Student: The target is general transcription factor II-I repeat domain-containing protein 1: GSSGSSGLREQVQDLFNKKYGEALGIKYPVQVPYKRIKSNPGSVIIEGLPPGIPFRKPCTFGSQNLERILAVADKIKFTVTRPFQGLIPKPDESGPSSG

The starting antibody Fv is: VH: EVQLVESGGGLVQPGGSLRLSCAASGYTIRKHMMNWVRQAPGKGLEWVGRIYTAVRLIQYSGKFKGRFTISADTSKNTAYLQMNSLRAEDTAVYYCAREMTSSKEDDEVWGQGTLVTVSS VL: DIQMTQSPSSLSASVGDRVTITCRSSQSLKYSYSYVLLEWYQQKPGKAPKLLIYKYDELQSGVPSRFSGSGSGTDFTLTISSLQPEDFATYYCFQDMRLPPTFGQGTKVEIK

In silico complex, binder last:
């Protein structure tokens, strides 16, 4: 049976946020600024992704690629060469769950 | 060797001001979160605030309500805690501490503390 | 603010004893993904605190294996499996899940 790809997307999103926080020198996950990274080539270097998988928002991947990314989680490394200015909130700290 | 050294503590009257310094060596403060923590004599630890200069993040405990301001000068590799409108209950040893990173490559480091005494 | 309540406030123990200190948060420290920023610190008189445990159960480098952390939700525990003379100190828990980060009031461990 297949897992829901939305669960895999959340797991990869959490992984990338953890790796980004590590690269910033912060002990908690930080929401990856995909748009800013795209607009500023070289500002964040991502290594260790599976062959043929570009760095993109997790919602743009199918479950096979999401599973491949999770399988090499320990090899993925972010390096921030030019940190962006602004506040760095925790990804989900202030959102009360109404469910 | 990574070290943090606080300075600027001393005796001050209520209503007065002091600026504490946290001079770092062995690493550069720009890309590391640094916290200020205080401890009143015989009491527990209390978080004051923190700064991450590379992204201009500064956060404060609401307990101090704008009386304290955190800043840094990366060219001097030094963080600061400006304390205004001091009260007797602000008497404490003040520490700066560099947070560990989530990757565990950089350990948490504390300074030795500097004593602030607010007394008539 | 999240209040962190430690129990006991103080204890006396002999070398070799198993010591358990608890820390209870006024709100759950659980996030939507599995991490918990709960730390344990040791402090000796006149010294800065020393980090022992991070992420509630991970041992900091250089800390003896007799120290361990456990817990979930609102209840967390620091255990010293066989108390040594150098372990007489005050211990603090600390949460950084919600602003402001907060410490417990401390637990003093004394030799008896």
């Amino acid at each position: 049976g297949s897992s829901g790809s939305s669960g895999l997307r959340e797991q990869v999103q959490d992984l990338f946020n953890k790796k980004y926080g590590e690269a910033l020198g912060i002990k908690y996950p930080v929401q990856v600024p995909y748009k800013r990274i795209k607009s500023n080539p070289g500002s964040v270097i991502i290594e260790g992704l599976p062959p043929g998988i570009p760095f993109r928002k997790p919602c743009t991947f199918g479950s096979q690629n999401l599973e491949r990314i999770l399988a090499v989680a320990d090899k993925i490394k972010f390096t921030v060469t030019r940190p962006f200015q602004g506040l760095i909130p925790k990804p989900d700290e202030s959102g009360p769950s109404s469910g | 060797e990574v070290q943090l050294v606080e300075s600027g503590g001393g005796l001050v009257q209520p209503g007065g001001s002091l600026r504490l310094s946290c001079a770092a060596s062995g690493y550069t403060i720009r890309k590391h979160m640094m916290n200020w923590v205080r401890q009143a004599p015989g009491k527990g630890l209390e978080w004051v605030g923190r700064i991450y200069t590379a992204v201009r993040l500064i956060q404060y405990s609401g307990k101090f309500k704008g009386r304290f301001t955190i800043s840094a000068d990366t060219s001097k590799n030094t963080a600061y805690l400006q304390m205004n409108s001091l009260r007797a209950e602000d008497t404490a040893v003040y520490y700066c501490a560099r947070e560990m990173t989530s990757s565990k490559e950089d350990d948490e480091v504390w300074g030795q503390g500097t004593l602030v005494t607010v007394s008539s | 603010d999240i209040q962190m309540t430690q129990s006991p406030s103080s204890l006396s123990a002999s070398v070799g004893d198993r010591v358990t200190i608890t820390c209870r948060s006024s709100q759950s420290l659980k996030y939507s993904y599995s991490y918990v920023l709960l730390e344990w610190y040791q402090q000796k008189p006149g010294k800065a605190p020393k980090l022992l445990i991070y992420k509630y159960d991970e041992l900091q480098s250089g800390v003896p294996s007799r120290f361990s952390g456990s817990g979930s939700g609102t209840d967390f525990t620091l255990t010293i499996s066989s108390l040594q003379p150098e372990d007489f100190a005050t211990y603090y828990c600390f949460q950084d899940m919600r602003l402001p980060p907060t410490f417990g009031q401390g637990t003093k461990v004394e030799i008896k």

Tutor: All structures and binding effects here are computed predictions, not experimental findings.

Student: Numbering each chain sequentially, how does VH Ser102Asp/VL Tyr35Arg stack up against the starting baseline?

Tutor: Behind it, in the prediction. VH Ser102 hydrogen-bonds to the backbone of target Glu22 and Ile26, and VL Tyr35 rests on target Pro29. The variant has no reliable placement. Aspartate may repel Glu22, but either change could be responsible.

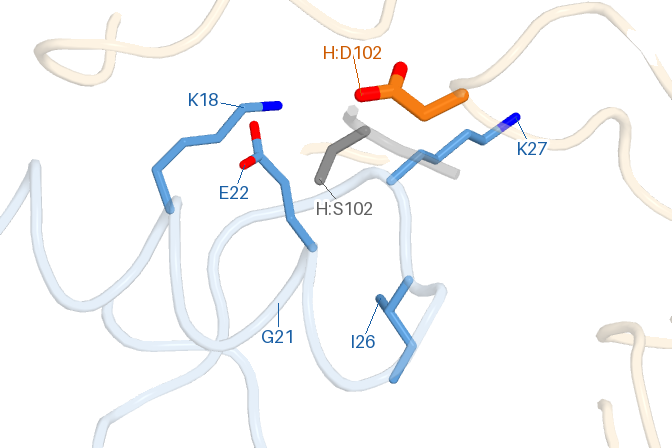
VH Ser102Asp near target Glu22, Ile26 and Lys27, with the old side chain gray, the new one orange and target residues blue. These views use one predicted model apiece and draw its polar contacts as dashes; a bond that most other predictions lack is treated as absent in the text.

Student: Would VL Tyr33Lys/Glu39Asp make a stronger or weaker binder?

Tutor: Neither; predicted binding is comparable. These CDR-L1 changes give up packing on target Asp14 and a salt bridge to target Lys27. The binder shifts, and VH Glu99 pairs with Lys27 instead, perhaps compensating.

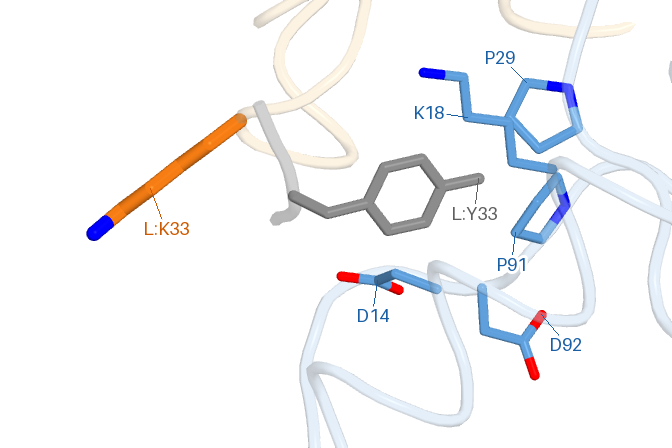
VL Tyr33Lys with target Asp14, Lys18 and Asp92.

Student: What does VH Lys31Gly/Ser102Arg do to binding?

Tutor: It is predicted to weaken, leaving the pose uncertain. Glycine removes the CDR-H1 side chain lying on target Pro83, while arginine puts a long, charged group near target Lys27. Their effects can't be separated.

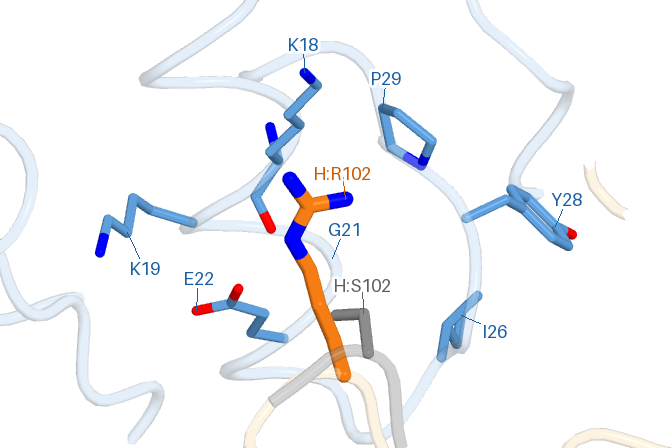
VH Ser102Arg, overlaid on the earlier pose, with target Lys18, Glu22 and Ile26.

Student: Up, down or flat for VL Asp96Ala?

Tutor: Down, as modelled, with no dependable pose. This CDR-L3 aspartate forms salt bridges with target Lys27 and Lys90. Alanine cannot, so the negative charge probably matters.

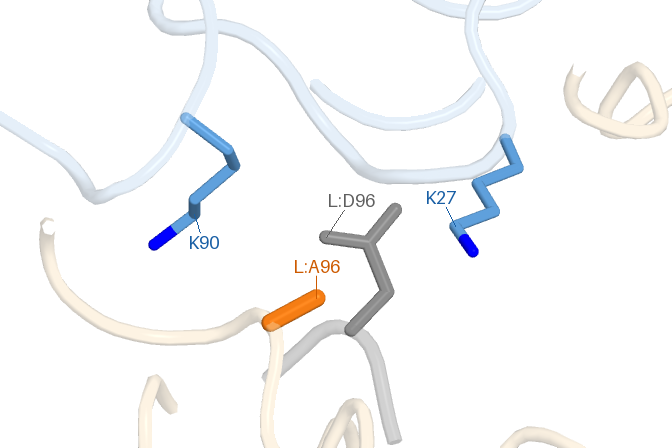
VL Asp96Ala with target Lys27 and Lys90.

Student: How does VH Arg50Leu compare with the baseline?

Tutor: It is predicted to fall behind, without a clear binding position. VH Arg50 sits near target Lys27 and Lys90, so removing it might seem to relieve repulsion. The contacts don't explain the loss.

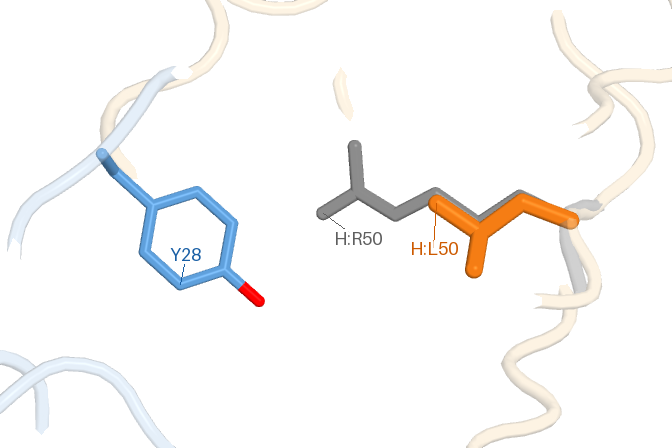
VH Arg50Leu, overlaid on the earlier pose, with target Tyr28.

Student: Stronger or weaker with VH Arg56Met/VL Asp96Glu?

Tutor: Weaker is the prediction, and the placement is doubtful. Methionine gives up the arginine's hydrogen bond to target Gln85. Glutamate keeps its charge but may be too long for the lysines. Either could account for it.

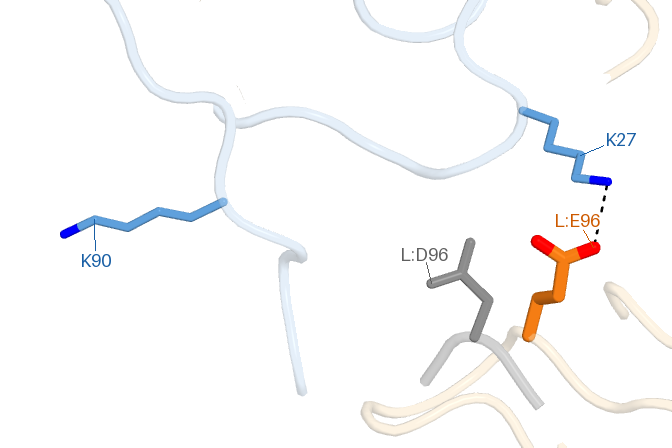
VL Asp96Glu with target Lys27 and Lys90.

Student: What follows from VH Tyr52Arg/VL Asp96Asn?

Tutor: Computed binding weakens, and no convincing pose emerges. VH Tyr52, in CDR-H2, covers target Leu24, Ile26 and Ile88 and hydrogen-bonds to the Leu24 backbone. Arginine brings charge to that greasy patch, while asparagine neutralizes the lysines' partner.

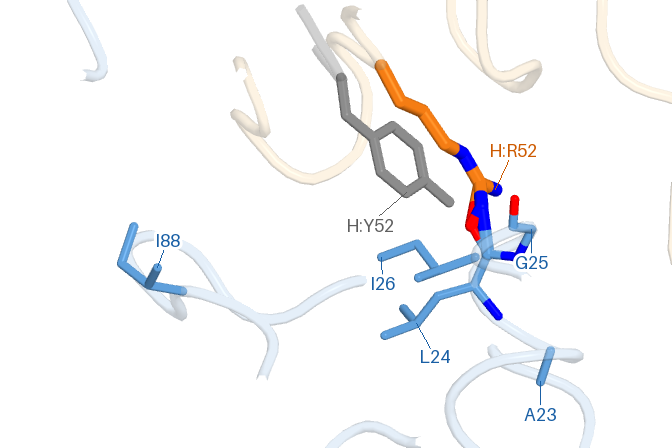
VH Tyr52Arg with target Leu24, Ile26 and Ile88.

Student: Which way does VL Tyr31Trp/Phe94Trp move binding?

Tutor: It stays flat in the prediction. The ring at VL 31 trades target Asp92 for Pro91, and VL Trp94 packs against target Lys27, which phenylalanine only grazes. The extra bulk fits without evident benefit.

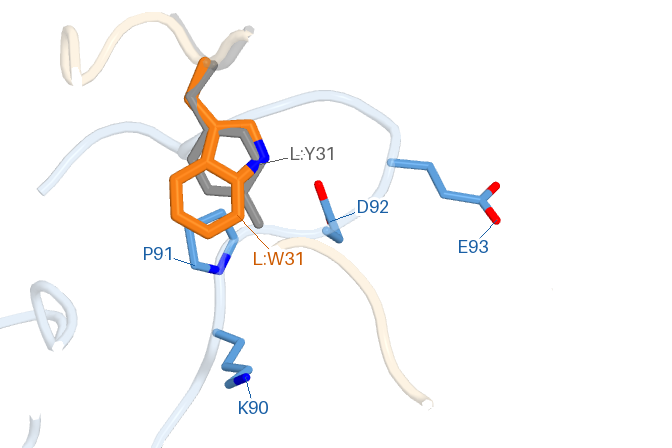
VL Tyr31Trp with target Lys90, Pro91 and Asp92.

Student: Where does VH Tyr52Ser/VL Asp96Asn stand against the baseline?

Tutor: Behind, as computed, with an unresolved pose. Serine removes the ring from the hydrophobic patch, and asparagine again cannot form salt bridges. This round alone can't apportion the loss.

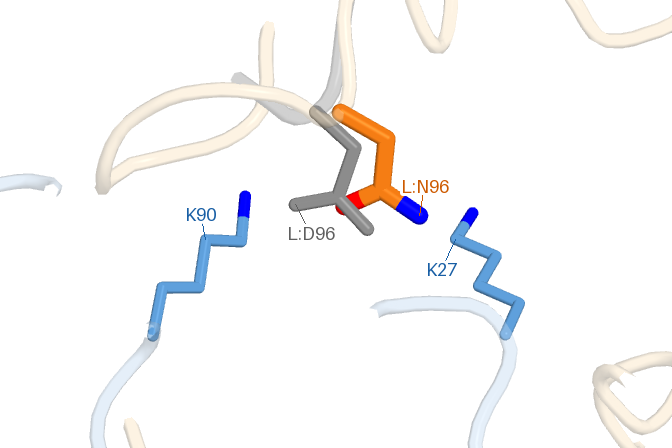
VL Asp96Asn, overlaid on the earlier pose, with target Lys27 and Lys90.

Student: Would you call VH Arg50Phe/VL Asp96Asn stronger or weaker?

Tutor: Weaker, by prediction, and again hard to place. Both charges near target Lys27 and Lys90 disappear. Each position has already suffered from a lone substitution, so both may contribute.

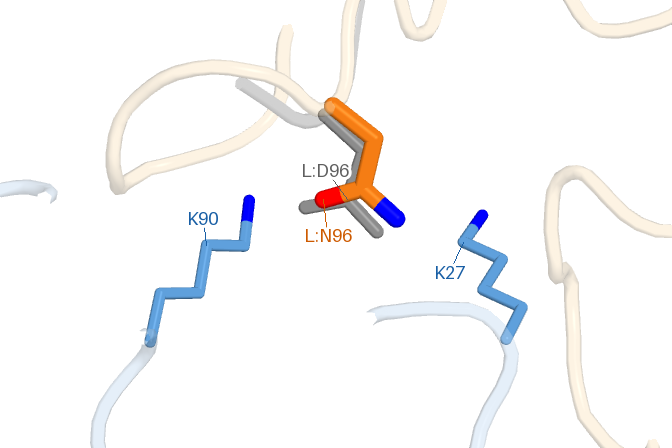
VL Asp96Asn, overlaid on the earlier pose, beside target Lys27 and Lys90.

Student: What is the consequence of VH Tyr52Trp?

Tutor: Weaker predicted binding, with no trustworthy pose. Tryptophan lacks the tyrosine hydroxyl, and its larger ring may crowd target Leu24, Ile26 and Ile88.

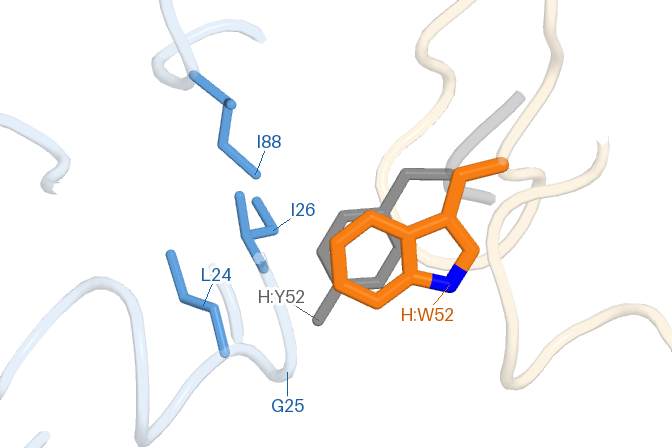
VH Tyr52Trp with target Leu24, Ile26 and Ile88.

Student: Up, down or flat for VL Tyr31Glu?

Tutor: Flat, as modelled. Glutamate only brushes target Asp92, where tyrosine packs, and VH Ala54 loses its backbone hydrogen bond to target Gln85. VL 31 appears tolerant.

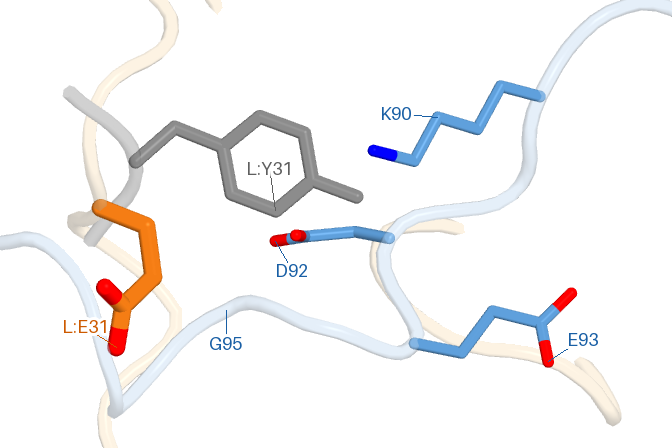
VL Tyr31Glu with target Lys90, Asp92 and Glu93.

Student: How does VH Tyr52Ser fare by itself?

Tutor: Roughly level in predicted binding. Serine makes no lasting contact and the binder shifts: CDR-H2 loses hydrogen bonds to target Gln85 and Gly86, while VH Val55 settles on target Leu24. Shrinking this residue seems easier than enlarging it, which points to VL Asp96Asn as the likely problem in their pairing.

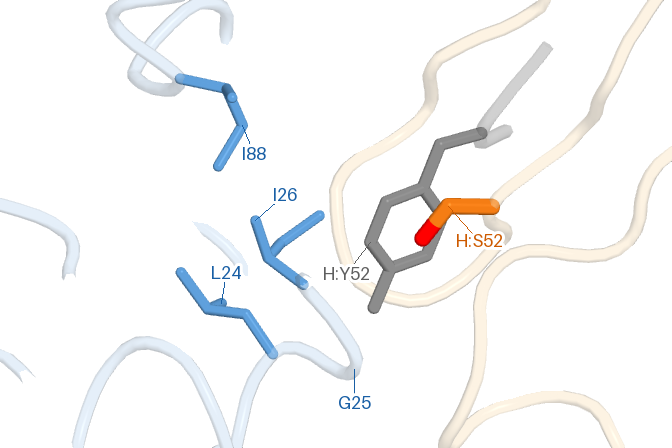
VH Tyr52Ser with target Leu24, Ile26 and Ile88.

Student: Is VH Glu99Gln a stronger or weaker binder?

Tutor: Predicted weaker, with its position in doubt. This CDR-H3 glutamate lies against target Lys27. Glutamine has nearly the same shape, so the missing charge is the likely cause.

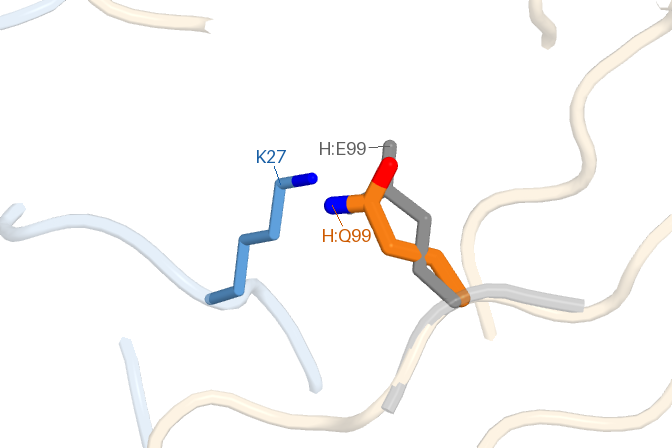
VH Glu99Gln, overlaid on the earlier pose, with target Lys27.

Student: What effect does VL Glu39Asp have alone?

Tutor: Essentially none on computed binding. The shorter acid loses its salt bridge to target Lys27, and VL Tyr33 leaves target Asp14. The remaining acids around Lys27 may suffice.

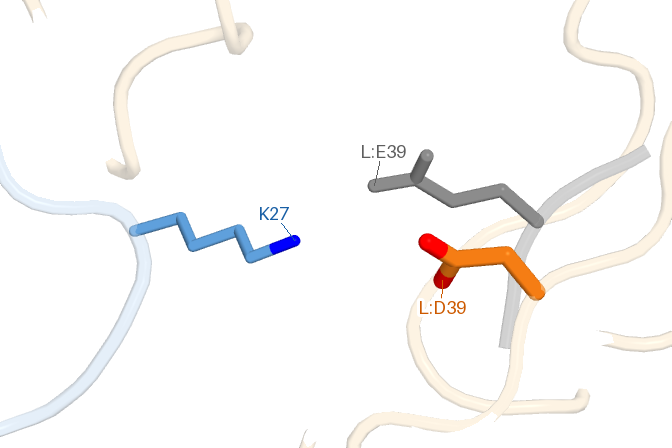
VL Glu39Asp with target Lys27.

Student: Does binding go up, down or stay flat with VH Ser102Ile?

Tutor: Up, in the prediction, making this the new baseline. Isoleucine gives up the hydrogen bond to target Glu22 but keeps one to Ile26 through its backbone, and extends its packing from Glu22 and Lys27 to Lys18, Tyr28 and Pro29. It probably fills a hollow lined by rings and side-chain stems, which would suit charged replacements less well. VH Leu57 and VL Leu37 also gain packing on target Ile88 and Lys90, respectively.

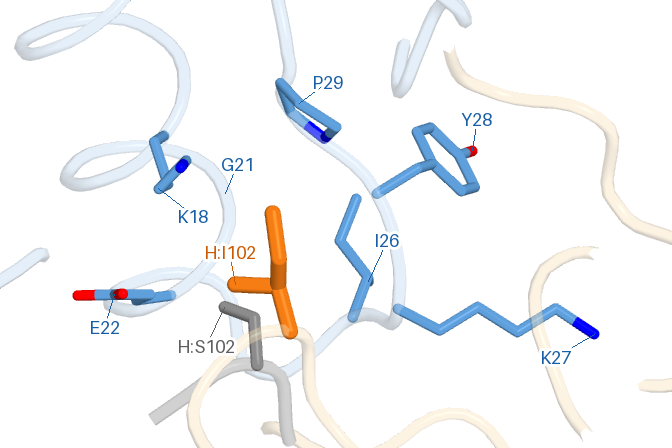
VH Ser102Ile with target Lys18, Glu22, Lys27, Tyr28 and Pro29.

Student: How does adding VH Lys31Arg stack up?

Tutor: Ahead, as predicted, so it joins the baseline. Lysine here packs on target Pro83 and hydrogen-bonds to the Val80 backbone. Arginine keeps both and also reaches the Thr81 backbone, plausibly because its broad tip offers more donors. Elsewhere, VL Tyr33 gains a hydrogen bond to target Gln13, while VH Arg56 loses packing on target Gln85.

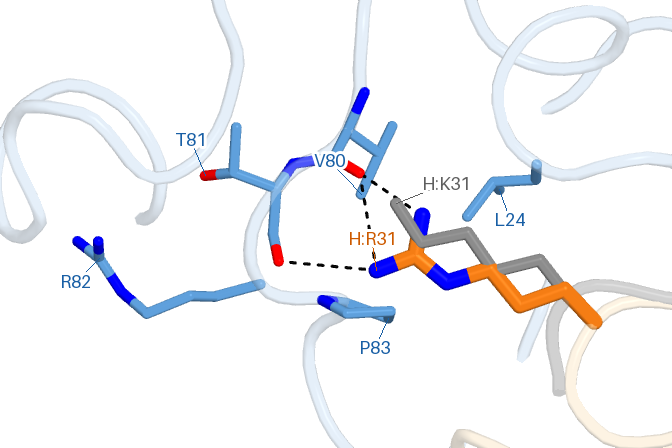
VH Lys31Arg with target Val80, Thr81 and Pro83.

Student: Stronger or weaker with VH Met100Arg/VL Ser32Thr on top?

Tutor: Stronger, as computed, and both are kept. VH Arg100, like methionine, only skims target Ile26 and Lys27. VL Thr32 packs on target Glu93, whereas serine grazes Glu10. VH Glu99 gains a salt bridge to Lys27 and VH Arg50 is no longer close to target Lys90, though the Gln13 bond goes. The benefit may be indirect, and neither change can claim it alone.

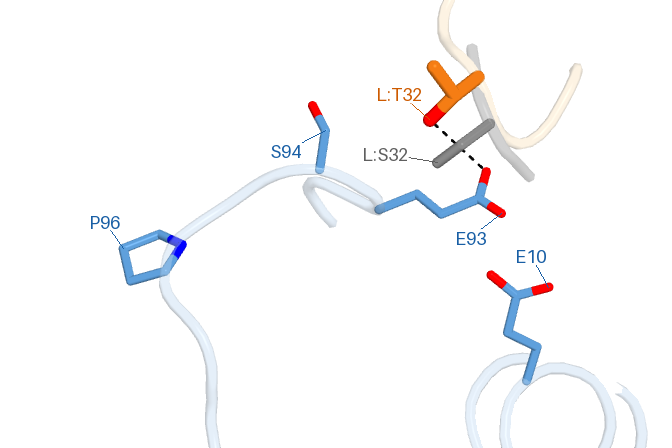
VL Ser32Thr with target Glu10 and Glu93.

Student: Which design comes out best overall?

Tutor: The one carrying VH Lys31Arg/Met100Arg/Ser102Ile and VL Ser32Thr, which has a confidently modelled interface and is predicted to bind far better than the start: VH: EVQLVESGGGLVQPGGSLRLSCAASGYTIRRHMMNWVRQAPGKGLEWVGRIYTAVRLIQYSGKFKGRFTISADTSKNTAYLQMNSLRAEDTAVYYCARERTISKEDDEVWGQGTLVTVSS VL: DIQMTQSPSSLSASVGDRVTITCRSSQSLKYTYSYVLLEWYQQKPGKAPKLLIYKYDELQSGVPSRFSGSGSGTDFTLTISSLQPEDFATYYCFQDMRLPPTFGQGTKVEIK

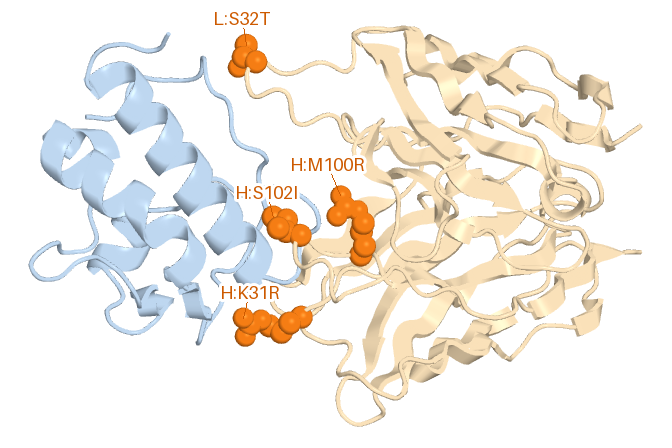
The final complex, with the target pale blue, the binder pale orange and side chains differing from the start as orange spheres.

Student: So what does this target want from a binder?

Tutor: The predictions favor acids around target Lys27, especially VL Asp96 and VH Glu99, with more latitude at VL Glu39. They favor a branched hydrophobic residue at VH 102, between the target's Lys18–Glu22 helix and Tyr28–Pro29, and arginine at VH 31, against Pro83 and the Val80 backbone. In the final model, CDR-H2 holds the target's Gln85–Ile88 loop, with VH Tyr52 on the hydrophobic patch, although serine is tolerated there. VH Met100Arg/VL Ser32Thr is favored as a pair, and VL 31 accepts varied side chains.

They argue against neutralizing VL Asp96 or VH Glu99, enlarging VH Tyr52, or making VH Arg50 hydrophobic. Charge at VH 102 also looks unfavorable, though it appears only alongside other changes.